Substitutions in a minibinder against a WH1 domain-containing protein

The target was a WH1 domain-containing protein from Eumetazoa.

Target sequence: MLLFCIPSSEVSIAQSRASVMIYDDANKKWIPAGGSSGISRVHIYHHQVNSTYRVVGRKQNDHQVVINCAILKGLKYNQATPTFHQWRDARQVYGLNFGSKEDADVFAQAMLSALEALSQQGSGKG

Starting minibinder: MLDFISKEEILQLAYQVFFEDEEEPLKYVKKLFSKLTKKQKKEILKLFTPKDRKRIEKYLKKVE

The predicted pose of the binder on its target:
């Protein structure tokens, strides 16, 4: 009998509202992730079995996933303005345009907590 | 936000100084800041973290 790993093994450690943007390097401008403007509900999920983290965001109006990006050790998270934060991975540069400073702060604290946790996984302190 | 600079310009500046090499941010800082007063430059700099602020100031010094 196989015990399947299920999606609910992830726990949300933050939830904020933001417009999700991708940087278009060819045109030197930010464009909406997923092709259309709009507010998304953006989570940081912690995978309890794998001890990994990712950002997942869904449009509030149609629930389309517009961002699904791993948070890797060493990620540089830039709080560019009070309501716009950005980072990049090997494939894309991401931006979150938050509707309030409060939403931005909640997300940033969780991101920094995730990065701190990731930095400690190799230390052997259990 | 500030009325003399668009959000798009601020986001571009943040991207350039944080992620790009010296050539691109130097060009952009020159373009963006040449039209601004010293007071306006300080208002922009207050939006950034201390480390990004220092990176922008480094480029401003090269433009002056």
């Amino acid at each position: 009998m196989l015990l399947f790993c299920i999606p609910s093994s992830e726990v949300s450690i933050a939830q904020s509202r933001a417009s999700v943007m991708i940087y278009d390097d060819a045109n030197k401008k930010w464009i909406p992730a997923g092709g259309s403007s709009g507010i998304s509900r953006v989570h940081i999920y912690h995978h309890q079995v794998n001890s990994t983290y990712r950002v997942v965001g869904r449009k509030q109006n149609d629930h389309q996933v517009v961002i699904n990006c791993a948070i890797l050790k060493g990620l540089k998270y830039n709080q560019a303005t009070p309501t716009f934060h950005q980072w990049r991975d090997a494939r894309q540069v991401y931006g979150l345009n938050f509707g309030s400073k409060e939403d931005a702060d909640v997300f940033a604290q969780a991101m920094l907590s995730a990065l701190e946790a990731l930095s400690q996984q190799g230390s052997g302190k259990g | 936000m500030l009325d003399f600079i668009s959000k798009e310009e601020i986001l571009q500046l943040a991207y350039q100084v944080f992620f790009e090499d010296e050539e691109e941010p130097l060009k952009y800082v020159k373009k963006l800041f040449s039209k601004l007063t010293k007071k306006q430059k300080k208002e922009i700099l207050k939006l950034f973290t201390p480390k990004d602020r220092k990176r922008i100031e480094k480029y401003l010094k090269k433009v002056e």

All structures and changes in binding were computed from modelled interfaces, and none was measured.

The first candidate combined A14T, F18L and E20D, and it scored far below the starting design. In helix 1 of the binder, Phe18 had rested against target Lys76 and Asn78, while Ala14 had only grazed target Asn78, Ala80 and Gln86. Binder Glu20 had sat in a loop near the like charge of target Asp25. The variant could not be placed reliably on the target. Losing the ring or crowding the alanine site could have hurt, but the effects could not be separated.

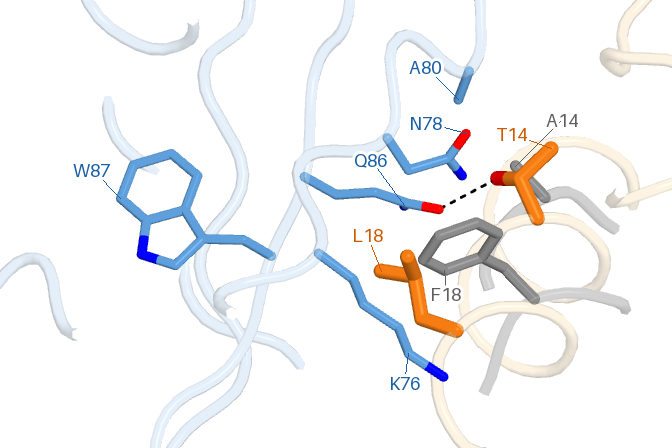
F18L and A14T near target Lys76, Asn78, Ala80 and Gln86, with old side chains in gray, new ones in orange and target residues in blue. Only one of the repeated predictions is pictured each time, with dashes for its possible hydrogen bonds; the discussion ignores those that don't recur across predictions.

L11F, Q12S and F19V, made together in helix 1, gave a far better predicted binder than the starting design. Binder Leu11 had contacted target Trp30 and Phe84; phenylalanine kept both, reached Met21 and Asn97, and added a backbone hydrogen bond with Trp30. Binder Ser12 gave up glutamine's hydrogen bond to target Tyr23, and Val19 merely brushed target Arg88, where phenylalanine had covered Gln86, Trp87 and Arg88. Elsewhere, binder Glu8 engaged target Lys29 and Trp30, and binder Ala14 met target Phe84, suggesting that the helix had settled differently. All three substitutions were carried forward, with their individual contributions unresolved.

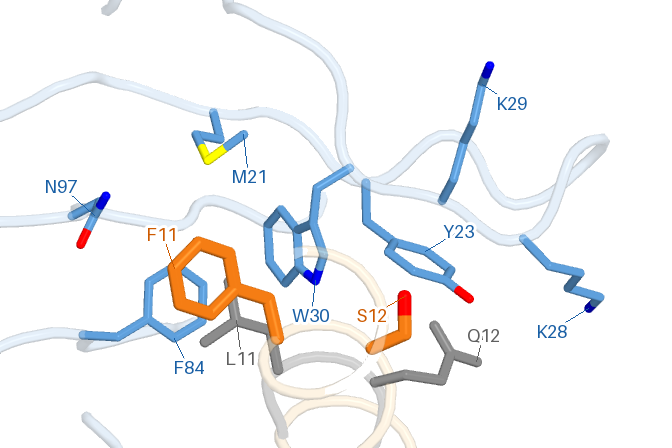
L11F and Q12S with target Met21, Tyr23, Trp30, Phe84 and Asn97.

Q16I, also in helix 1, was computed to be unfavorable relative to this new best design. Both glutamine and isoleucine made only glancing contact with target Tyr23. However, binder Glu8 lost its packing against target Lys29 and its hydrogen bond to Trp30, and binder Phe11 lost target Met21. The branched side chain may have shifted the helix.

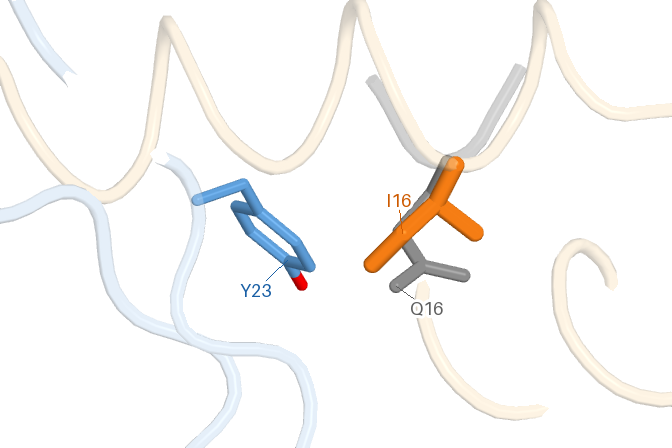
Q16I beside target Tyr23.

A candidate carrying S12N, F18M and F48T was a far poorer predicted binder than the best design so far. Binder Ser12 had made little contact, but Phe18 had lain across target Lys76, Asn78, Gln86 and Trp87, and the binder's loop residue Phe48 had covered target Ala80 and Thr81. No dependable bound arrangement emerged. Removing two aromatic surfaces was a plausible cause, although neither change was tested alone.

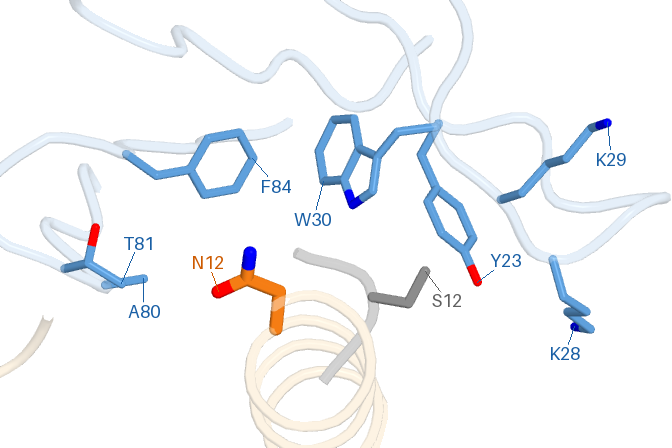
S12N, laid onto the earlier design's pose, near target Tyr23, Lys28, Lys29 and Trp30.

L47N in helix 3 scored far below the best design so far and left the binding geometry uncertain. The leucine had only skimmed target Thr81 and Pro82, too little contact to explain so large a drop. Asparagine is polar and a poor helix former, so it may have disturbed the binder's own structure.

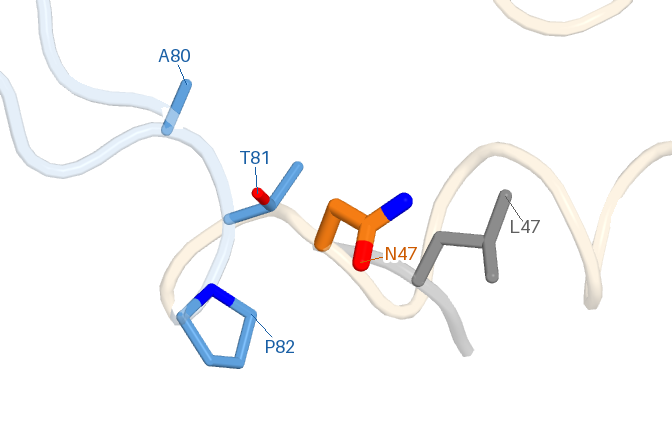
L47N, overlaid on the earlier pose, with target Ala80, Thr81 and Pro82.

Y15E in helix 1 was computed to be strongly unfavorable. Binder Tyr15 had nestled among target Tyr23, Trp30 and Val93, and with glutamate there was no convincing model of the complex. This aromatic and aliphatic patch probably suited a broad ring, while offering a carboxylate little compensation for leaving water.

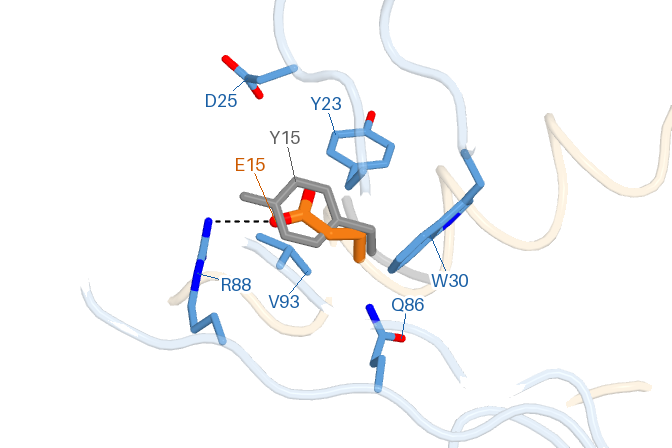
Y15E among target residues including Tyr23, Asp25, Trp30 and Val93.

With E8F, the candidate scored far below the best design so far. Binder Glu8, early in helix 1, had leaned on target Lys29 and Trp30 and formed a hydrogen bond with the Trp30 backbone. A phenylalanine side chain cannot make that bond, which may explain why the variant had no well-defined position on the target.

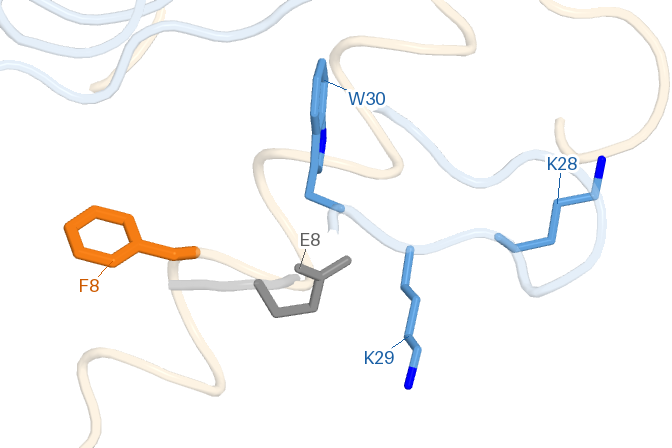
E8F, placed on the earlier pose, beside target Lys28, Lys29 and Trp30.

Combining F11Q, Y15I and F48W produced a much poorer predicted binder, with no trustworthy placement. Binder Phe11 and Tyr15 had both contacted target Trp30 and its neighbors, while binder Phe48 had sat against target Ala80 and Thr81. Stripping both rings from helix 1 probably weakened the aromatic cluster, though the bulkier tryptophan in the loop could also have contributed.

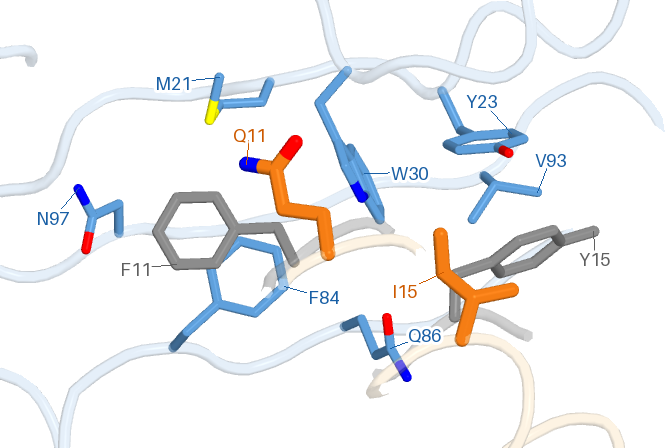
Y15I and F11Q, laid onto the earlier pose, with target Tyr23, Trp30, Phe84 and Val93.

The loop substitution T49Y was computed to be highly unfavorable. Binder Thr49 had hydrogen-bonded to the backbone of target Gln79 and Ala80, paired its own backbone with Ala80, and rested on Thr81. Tyrosine lay against target Thr81 and Pro82 but kept none of those bonds, and binder Arg55 also lost its bond to target Asn78. A short hydroxyl-bearing side chain apparently held the loop against the target strand in a way that a large ring could not.

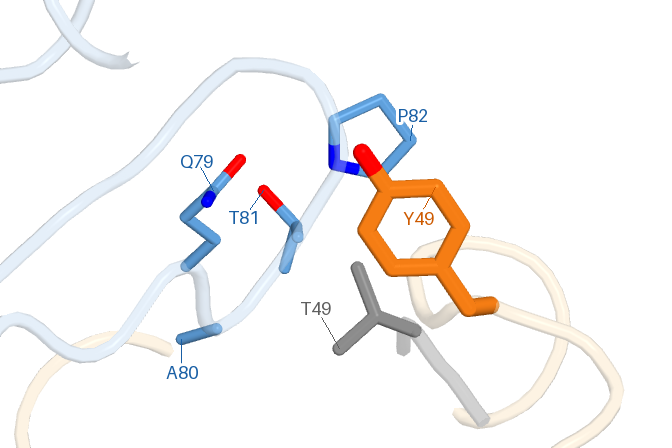
T49Y alongside target Gln79, Ala80, Thr81 and Pro82.

I44V in helix 3 scored above the best design so far and was kept. Neither isoleucine nor valine had any sustained contact with the target, but binder Glu20 gained a salt bridge to target Lys76. The benefit was presumably indirect, perhaps because the smaller side chain adjusted packing within the binder.

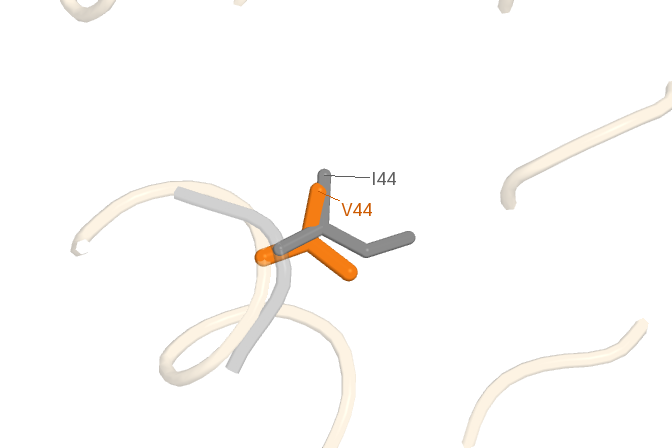
I44V in the binder, with no target residue close enough to be drawn.

S12Q, made on the Val44 design, yielded a better predicted binder and was also carried forward. Serine had only grazed target Lys28 and Trp30, whereas the restored glutamine lay against target Tyr23 and hydrogen-bonded to it. Its longer reach and terminal amide seemed to suit this helix 1 site, suggesting that the earlier triple substitution had gained despite Q12S.

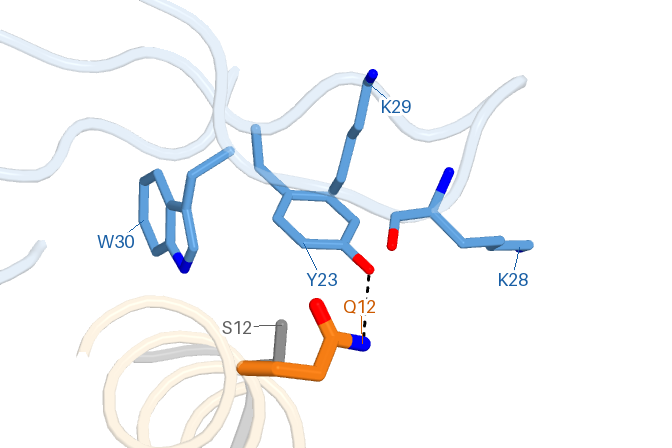
S12Q with target Tyr23, Lys28, Lys29 and Trp30.

K7E scored about level with the best design so far and was not adopted. The lysine in helix 1 had no lasting target contact, and glutamate only just reached target Asn97. Tolerance of a charge reversal was consistent with a position at the edge of the interface.

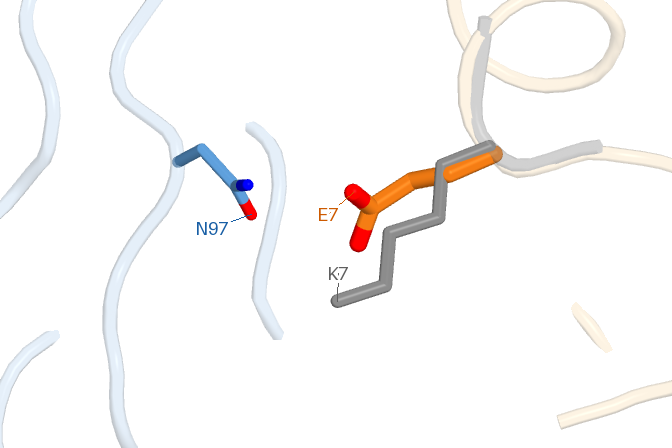
K7E near target Asn97.

Together, Q12M, T49S and K51R were computed to be unfavorable. Binder Met12 still lay against target Tyr23 but lacked the hydrogen bond. Of threonine's contacts, binder Ser49 retained only the backbone pairing with target Ala80. In the binder's helix 4, Lys51 had brushed target Asn78, whereas arginine came near the positive charge of target Lys76. Binder Asp52 also lost its packing with target Ala80, and binder Arg55 its bond to target Asn78. Lost bonds and charge repulsion were both plausible costs, and no single substitution could be blamed.

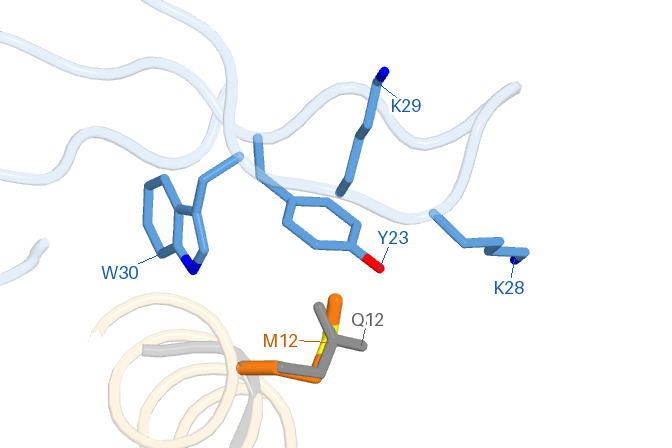
Q12M beside target Tyr23, Lys28, Lys29 and Trp30.

R55T in helix 4 gave a far poorer predicted binder whose bound position was unresolved. Binder Arg55 had hydrogen-bonded to target Asn78 while sitting near the like charge of target Lys76. Threonine removed that charge but was probably too short to make the bond, so the arginine's contribution appeared to outweigh any repulsion.

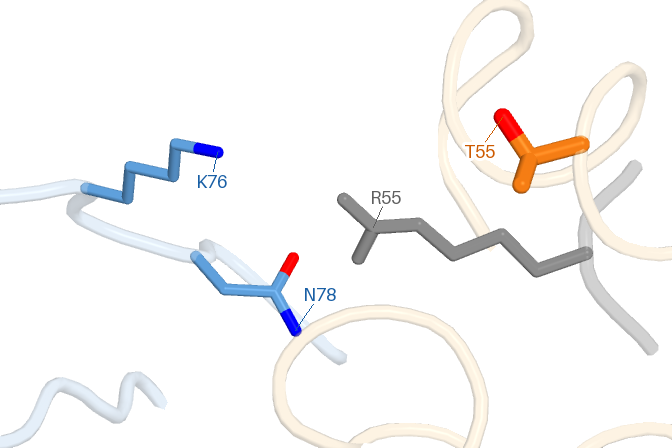
R55T with target Lys76 and Asn78.

The F11V candidate scored far below the best design so far. Binder Phe11 had spanned target Met21, Trp30, Phe84 and Asn97, and valine gave no reliable complex. Being short and branched near the backbone, valine probably could not fill the site and may have suited the helix less well.

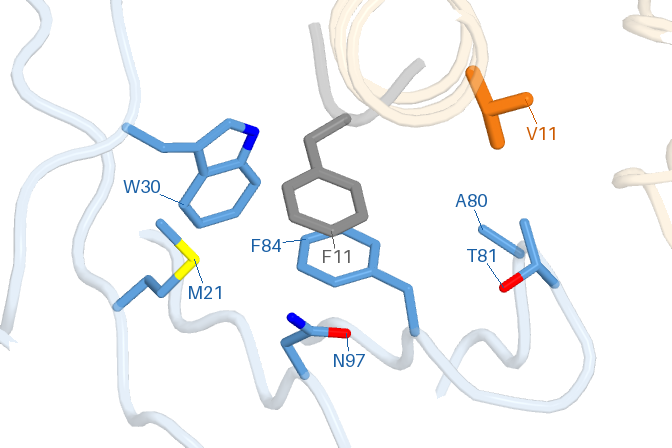
F11V, overlaid on the earlier pose, with target Met21, Trp30, Phe84 and Asn97.

F11L was computed to be roughly neutral, and binder Phe11 stayed. Leucine kept the backbone hydrogen bond with target Trp30 and the packing against Phe84, though not the ring's wider contacts. A sufficiently long hydrophobic side chain therefore seemed enough. By elimination, F19V became the likeliest source of the early gain, but it was never tested alone.

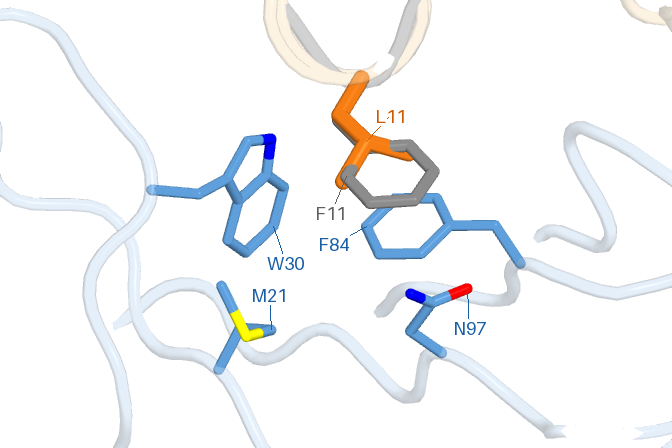
F11L among target Met21, Trp30, Phe84 and Asn97.

F18W scored about the same as the best design so far and was not retained. Like phenylalanine, tryptophan lay across target Asn78, Gln86, Trp87, Arg88 and Val93, although it lost Lys76. This broad surface seemed to accept either ring without rewarding the extra size.

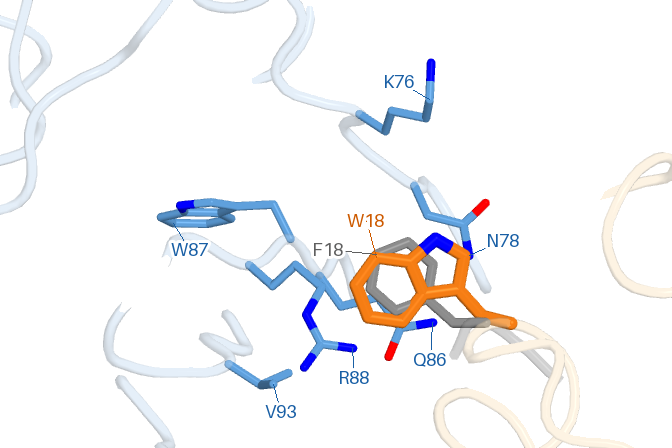
F18W with target Lys76, Asn78, Gln86, Trp87, Arg88 and Val93.

The best design overall carried L11F, F19V and I44V, with binder Gln12 restored. It was a far better predicted binder than the start, and its interface was modelled with confidence.

Final sequence: MLDFISKEEIFQLAYQVFVEDEEEPLKYVKKLFSKLTKKQKKEVLKLFTPKDRKRIEKYLKKVE

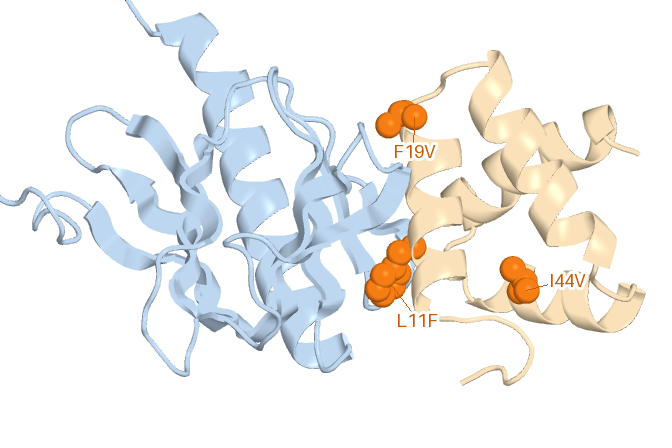
The whole final complex, with the target in pale blue, the binder in pale orange and side chains that differ from the start as orange spheres.

For this target, the predictions favored a helix presenting large hydrophobic side chains. These were phenylalanine or leucine at binder position 11 against target Phe84, tyrosine at 15 against target Tyr23, Trp30 and Val93, and phenylalanine or tryptophan at 18 over target Gln86 to Arg88. Binder Ala14 fitted among them, and valine at 19 accompanied the large early gain. Away from the interface, valine was preferred to isoleucine at binder position 44.

Around that core, the predictions favored polar side chains with the reach to form specific bonds. Binder Glu8 bonded to the target's Trp30 backbone in an intermediate design. In the final one, binder Gln12 paired with target Tyr23, binder Glu20 with target Lys76, and binder Asp52 and Arg55 with target Asn78. In the binder's loop, Thr49 held the target backbone at Gln79 and Ala80, with Phe48 packed alongside.

The single changes to avoid in the binder, by these predictions, were valine at 11, a negative charge at 15, aromatic bulk at 8 or 49, threonine at 55, isoleucine at 16 and asparagine at 47. The last two made little or no apparent difference through direct contact, which suggested that even lightly contacting positions can help to hold the interface in place.